Side-chain swaps in an antibody Fv directed at a gene transfer agent protein

The binder covered a largely helical surface of a gene transfer agent family protein from Rhodobacterales, where hydrophobic side chains lay among charged ones and beside two short loops. Every effect reported here rests on how a structure prediction model rated the interface, so structures and outcomes alike were computed, not measured.

Target: MMANRFKGEVAIDCEGSRYTLRMDMLALAAFEDATGENALAWAEAAEGGQAAVGDMIEMIRCTLARHHPEADYRLAGDILSEDPGVLLRLFRAASPELAQDDPEDGPEDGPGKPLPAPAAG

Starting Fv: VH: QVQLVQSGSELKKPGASVKVSCKASGYSFTGSAMNWVRQAPGQGLEWMGWILADIGKPTYAQGFTGRFVFSLDTSVSTAYLQISSLKAEDTAVYYCARGRFVELSDRHWMIYLDVWGQGTTVTVSS VL: DIQMTQSPSTLSASVGDRVTITCRASQSIYSALAWYQQKPGKAPKLLIYKASTLQSGVPSRFSGSGSGTEFTLTISSLQPDDFATYYCQQGNQIPLTFGQGTKLEIK

Here is the predicted structure of the unmutated complex.
Amino acid sequence: MMANRFKGEVAIDCEGSRYTLRMDMLALAAFEDATGENALAWAEAAEGGQAAVGDMIEMIRCTLARHHPEADYRLAGDILSEDPGVLLRLFRAASPELAQDDPEDGPEDGPGKPLPAPAAG
Amino acid sequence: QVQLVQSGSELKKPGASVKVSCKASGYSFTGSAMNWVRQAPGQGLEWMGWILADIGKPTYAQGFTGRFVFSLDTSVSTAYLQISSLKAEDTAVYYCARGRFVELSDRHWMIYLDVWGQGTTVTVSS
Amino acid sequence: DIQMTQSPSTLSASVGDRVTITCRASQSIYSALAWYQQKPGKAPKLLIYKASTLQSGVPSRFSGSGSGTEFTLTISSLQPDDFATYYCQQGNQIPLTFGQGTKLEIK
């Protein structure tokens, strides 16, 4: 199952299964309910290098809920361990400004549009 | 089997730039975060931040958001630290280190640095 | 940020001694504590993670304990190879932070 970038979705493989994650308003609300923290302020701090590991995992768990309602905290931790960049990709997929920012802004993108089908894989 | 091999020591003048490399082997480079750690002479260890192997966007600790740039070349499994406009206080050993996530107990996890490069000494002197 | 405070800064001991190094966190980090050994001119080497789990290949004379805000590294019978500087590191959150180090010297 391929994630749809226009919907802010990210796909990840973990333990032989493929998961679709989405940082949407339901995920943010679930995160706030679980942690008591403001989700958008937390996301900004995380991008700036300030975040608790437990909250990173909780956000991942919350982003799994739409497509994988049975996913638990341990699976979210395994996903983070498999792909430490998953949160940054979720932030990028959920933001129009981040969606236009490839790793290099200017000319183009090395892989600027990596693409529902990343070249490697 | 897992190894991180860094480029050799550098002697630079203030205002110059330096690019330290860290070549990884023995594990899946694209599925990990590469950390950078600084150690000034006679001082302790200071986490500078990390870079995620496949997204290419780094995260910097506060204090390292200016002249310090992390980058990657995944085709050769190599991470880079570039420091521009070098100052005397940038004199230090710079380490790359692989970060790992591990479960402590229900709902608690940690990051630790299980494999380190040998370090690259950057000396900045007039 | 979580500050890590080690004590003592310097420890003098003899081969065969039992030594203990303490690390305190400014807030609870549960068991998210790692210990590293560093010899002059070399990279740090991981000894312990999860406060008490020995890394593969580390001699059993090293042990770690603690949770919350206070942690200890113990070397049960000091060997010549153990004279080094030891650092604790919290891994509960980023930025990762280290203690200032404990230099273990031969008496």

Binder residues are marked HC (heavy chain) or LC (light chain), and unmarked residues belong to the target. Numbering is sequential along each chain and follows no antibody scheme. Initially, CDR-H2 lay against P84, G85, L88 and R89, CDR-H3 covered V53, I57 and the stretch from Y73 to P84, and CDR-L3 followed the loop from G49 to A52.

1. The first variant carried HC T59L in CDR-H2, where threonine had grazed A46 to G49 and L88. It was a poorer predicted binder than the starting design, which remained the baseline. Leucine packed against G49, but a larger, nonpolar side chain may have suited this edge of the site less well.

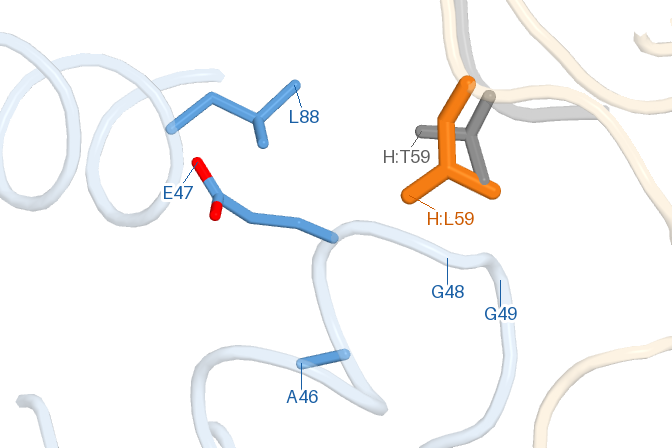
HC T59L near A46 to G49 and L88, with the old side chain gray, the new one orange and target residues blue. The close-ups each come from a single predicted structure, whose polar contacts are dashed; some don't hold up in repeat predictions, and the text doesn't count them.

2. HC G31K/LC I94L changed a CDR-H1 glycine that skirted S81, E82 and P84, and a CDR-L3 isoleucine that rested on G49, Q50, A51 and M56. The variant came out ahead in the prediction and became the baseline. Lysine formed a salt bridge with D83, while leucine kept G49, M56 and a backbone hydrogen bond to A51. HC I55 gained R92, and LC P95 loosened from Q50. The new charge pair plausibly helped, although this comparison could not separate the swaps.

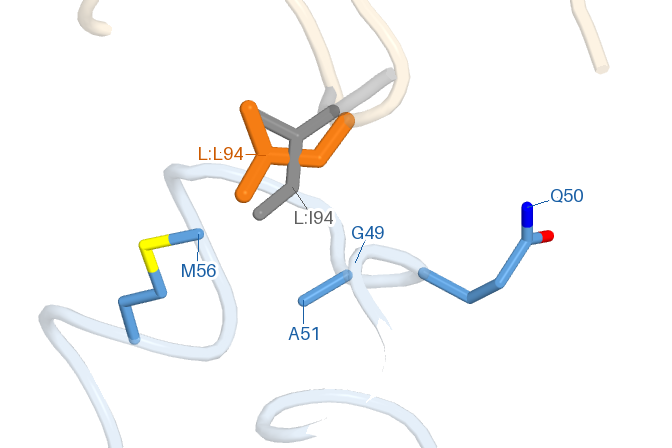
LC I94L with G49, Q50, A51 and M56.

3. HC S32G/T59G removed side chains that lightly touched P84 and A46 to G49, respectively. A far weaker binder was predicted. HC G32 still brushed P84, but HC G59 made no lasting contact. Since little contact was lost, the glycines may have acted by making their loops more flexible.

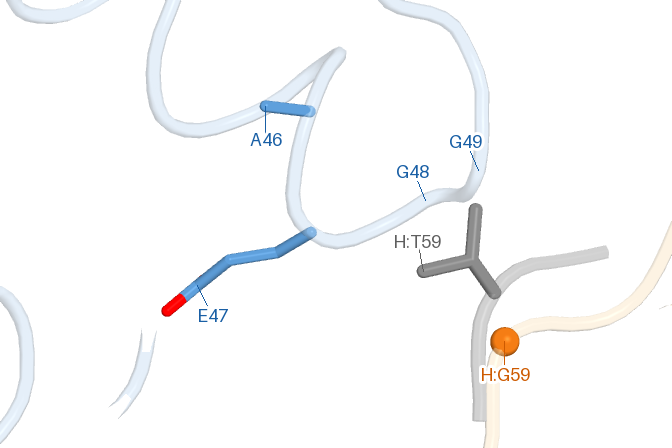
HC T59G beside A46, E47, G48 and G49.

4. HC K57S/F101V replaced a CDR-H2 lysine that paired with E47 and lay on L88, and a CDR-H3 phenylalanine set against V53, L80, S81 and P84. Predicted binding hardly changed, and the baseline stood. Serine lost the salt bridge, and neighbouring CDR-H2 contacts thinned. Valine retained L80, S81 and the backbone hydrogen bond to S81, which perhaps sufficed.

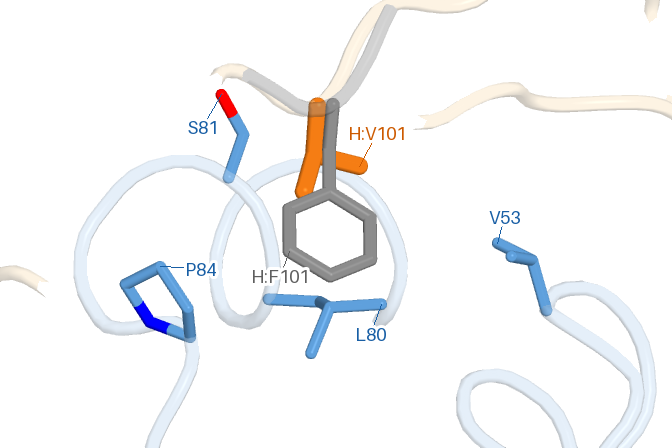
HC F101V among V53, L80, S81 and P84.

5. HC R107K altered a CDR-H3 arginine that only brushed Y73 in the baseline. The variant drew level in the prediction and was not kept. Lysine preserved both the charge and the marginal contact, probably leaving little to distinguish them.

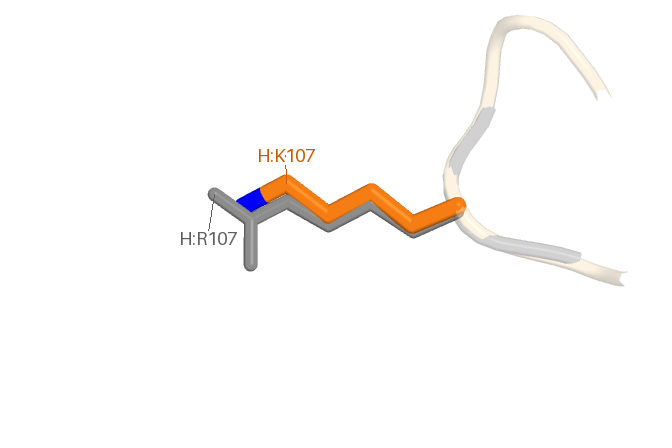
HC R107K, with no target residue near enough to be drawn.

6. HC K31W/D54L exchanged the lysine paired with D83 and a CDR-H2 aspartate that bridged to R89 while lying near the like-charged D83. This was a far poorer predicted binder, and it could not be placed reliably on the target. Trading both salt bridges for hydrophobic bulk likely outweighed any relief from repulsion.

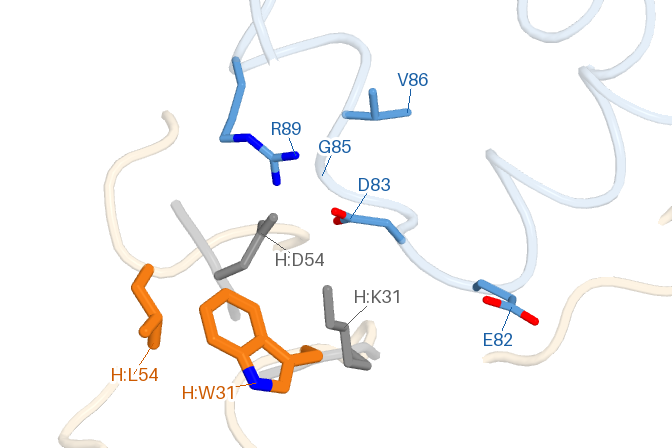
HC K31W/D54L laid onto the baseline pose, with E82, D83, G85, V86 and R89.

7. In HC I55R/W109H, the outgoing CDR-H2 isoleucine had contacted L88, R89 and R92, and the CDR-H3 tryptophan had covered I57 and G77. The prediction put the variant far behind, with no dependable binding orientation. Arginine may have been repelled by the target's arginines, or histidine may have covered too little surface.

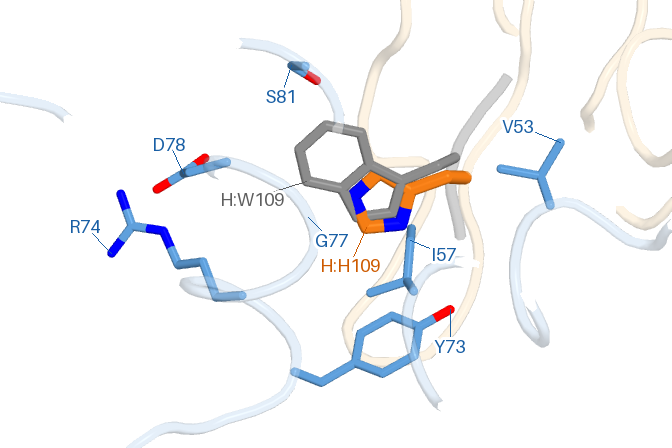
HC W109H with surrounding residues including I57, Y73 and G77.

8. HC A33I/F101M changed a CDR-H1 alanine at the fringe of P84 and the phenylalanine spanning V53, L80, S81 and P84. The result was expected to be a much weaker binder. Isoleucine reached P84, methionine kept only its packing against L80 and S81, and HC L52 lost L88. Because valine had been tolerated at HC 101, crowding at HC 33 seemed a possible cause, though it was not isolated.

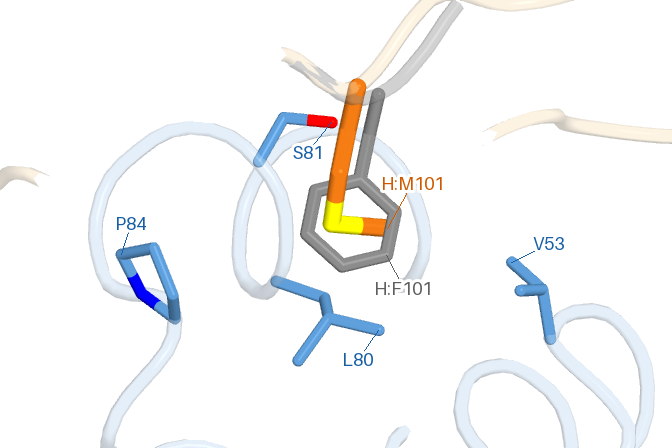
HC F101M with V53, L80, S81 and P84.

9. HC S32V/LC P95H involved two peripheral residues, the serine just reaching P84 and the proline G49 and Q50. The variant fell far behind in the prediction, and its placement was uncertain. Such faint contacts did not explain the loss, but either residue may have supported the shape of its loop.

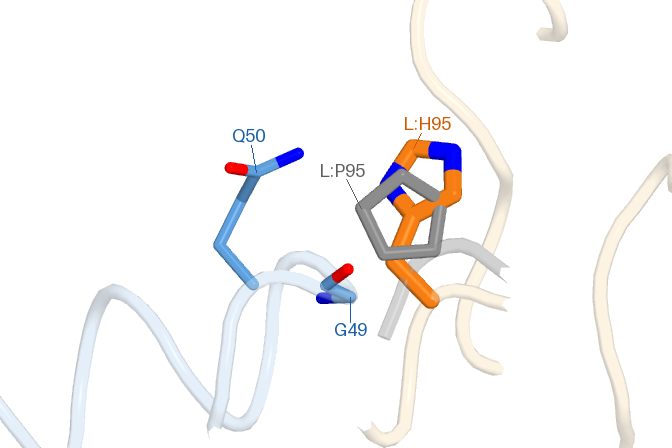
LC P95H laid onto the baseline pose, beside G49 and Q50.

10. LC Q93M replaced a CDR-L3 glutamine lying against A52. Expected binding was about the same, so the baseline was retained. Methionine, similar in length, made the same contact, suggesting that the amide was dispensable. HC F101 lost its backbone hydrogen bond to S81 without evident cost.

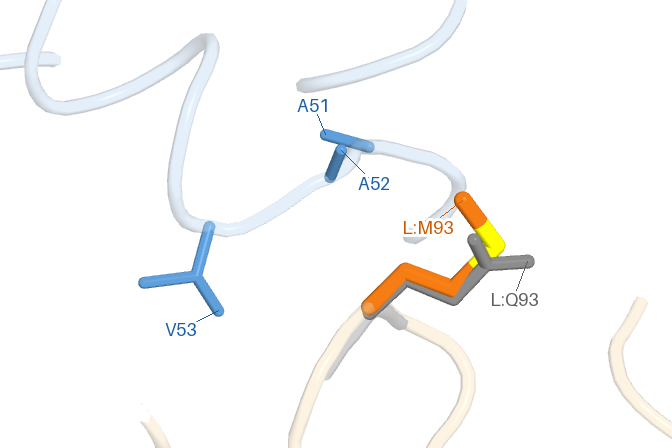
LC Q93M beside A51, A52 and V53.

11. LC L94S removed the leucine that touched G49 and M56 and whose backbone bonded to that of A51. This swap alone gave a far poorer predicted binder, for which no trustworthy complex emerged. A small polar residue presumably lacked the hydrophobic bulk needed to seat CDR-L3 against the target loop.

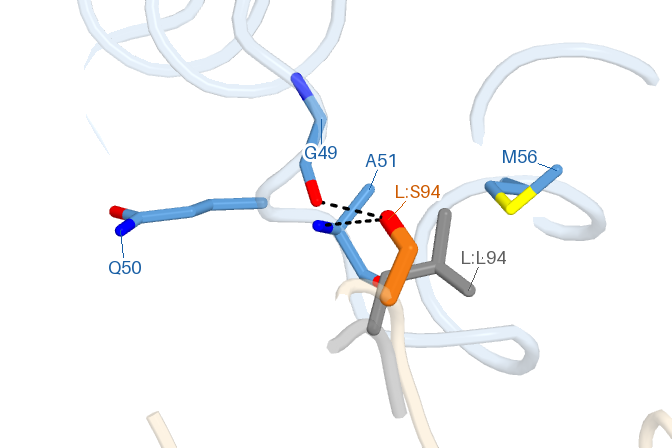
LC L94S with G49, Q50, A51 and M56.

12. HC K31T exchanged the lysine that bridged to D83. The variant was expected to bind more weakly. Threonine merely skimmed S81 and P84, supporting the inference that the salt bridge had contributed to the gain in variant 2.

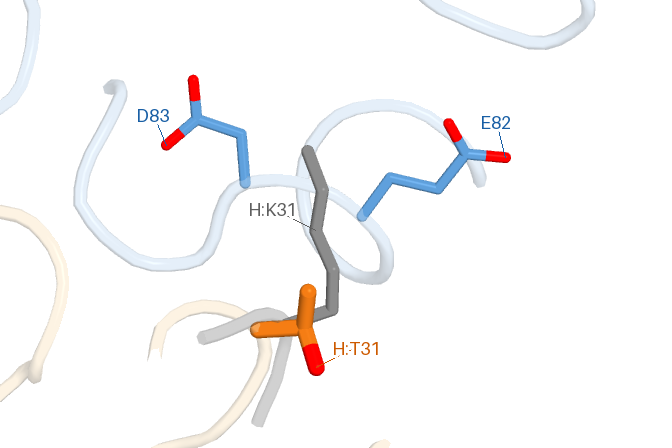
HC K31T near E82 and D83.

13. HC W109Y put a smaller aromatic residue where tryptophan lay over I57 and G77. It came out behind in the prediction. Tyrosine met the same residues, and HC F101 lost its hydrogen bond to S81, a loss tolerated in variant 10. The broader indole probably made a better cover for the helix face left open by G77.

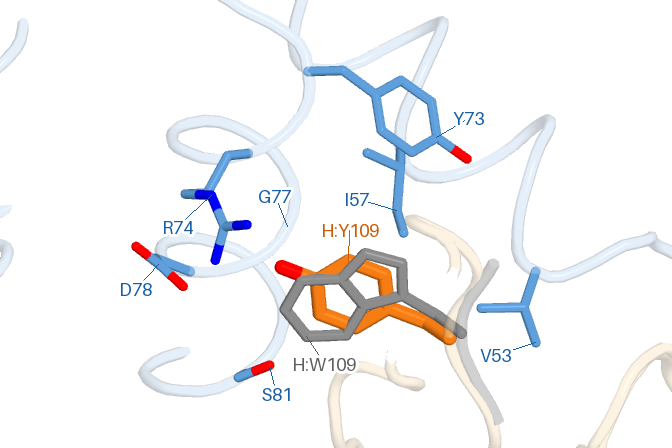
HC W109Y with surrounding residues including I57, G77 and S81.

14. HC A33Y enlarged the alanine that scarcely reached P84. A poorer predicted binder resulted. Tyrosine packed against P84 and hydrogen-bonded to its backbone, but HC F101 traded packing on S81 for M56, HC I55 lost R92 and LC L94 lost M56. As suspected in variant 8, bulk here appeared to displace other contacts.

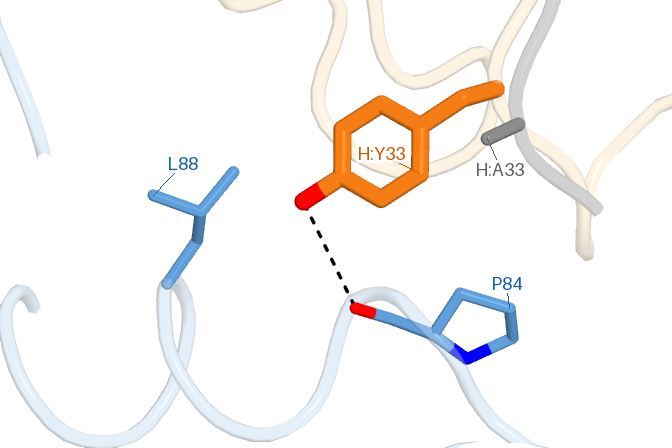
HC A33Y with P84 and L88.

15. HC L52T shortened a CDR-H2 leucine that sat against P84, G85 and L88. The variant was a better predicted binder and became the baseline. Threonine kept P84 and G85 but released L88, while HC W50 took over M56 from LC L94. The smaller residue may have let the heavy chain settle more favorably, although the contacts alone did not establish this.

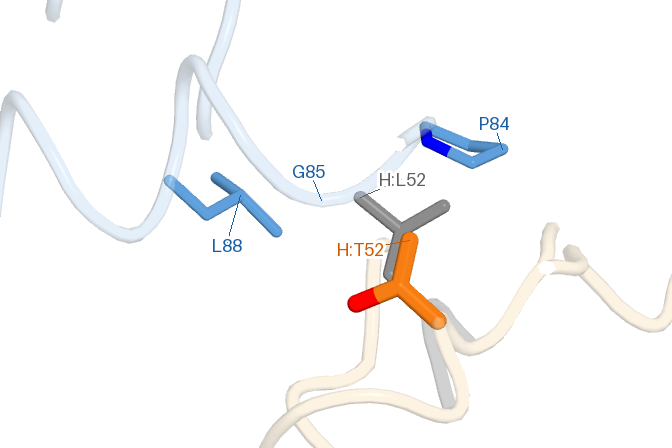
HC L52T against P84, G85 and L88.

16. HC I55T/E103R replaced the isoleucine resting on R89 and a CDR-H3 glutamate salt-bridged to R74. The prediction was essentially unchanged, and neither swap was kept. Threonine contacted L88 and R89, arginine lay against R74 despite their like charges, and HC R107 lost a backbone hydrogen bond to Y73. Either the salt bridge contributed little or the swaps offset each other.

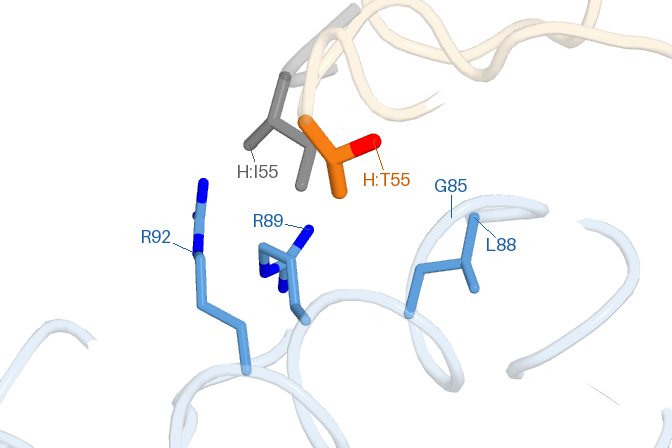
HC I55T with G85, L88, R89 and R92.

The best design was variant 15, which carried HC G31K/L52T and LC I94L and was a far better predicted binder than the starting Fv.

Final Fv: VH: QVQLVQSGSELKKPGASVKVSCKASGYSFTKSAMNWVRQAPGQGLEWMGWITADIGKPTYAQGFTGRFVFSLDTSVSTAYLQISSLKAEDTAVYYCARGRFVELSDRHWMIYLDVWGQGTTVTVSS VL: DIQMTQSPSTLSASVGDRVTITCRASQSIYSALAWYQQKPGKAPKLLIYKASTLQSGVPSRFSGSGSGTEFTLTISSLQPDDFATYYCQQGNQLPLTFGQGTKLEIK

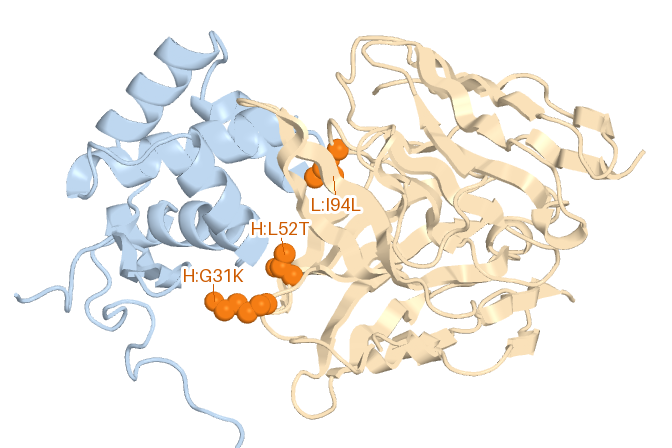
The final complex, with the target pale blue, the binder pale orange and side chains that differ from the start as orange spheres.

Against this target, the predictions favored hydrophobic contacts from CDR-H3 and CDR-L3, flanked by complementary charges. Tryptophan was preferred at HC 109 over I57 and G77, with HC F101 and HC I111 covering V53. LC 94 called for a bulky aliphatic side chain, in a loop held by backbone hydrogen bonds to A51 and V53. Around D83 to G85, the preferred residues were lysine at HC 31, a small alanine at HC 33 and threonine rather than leucine at HC 52.

The predictions disfavored bulk at HC 33, leucine at HC 59, a smaller ring at HC 109 and serine at LC 94. They also supported keeping HC D54 opposite R89, along with HC S32 and LC P95, and avoiding arginine at HC 55, though only on the evidence of paired swaps. Similarly sized replacements were tolerated at HC 107 and LC 93, as were paired swaps that removed the salt bridges to E47 or R74.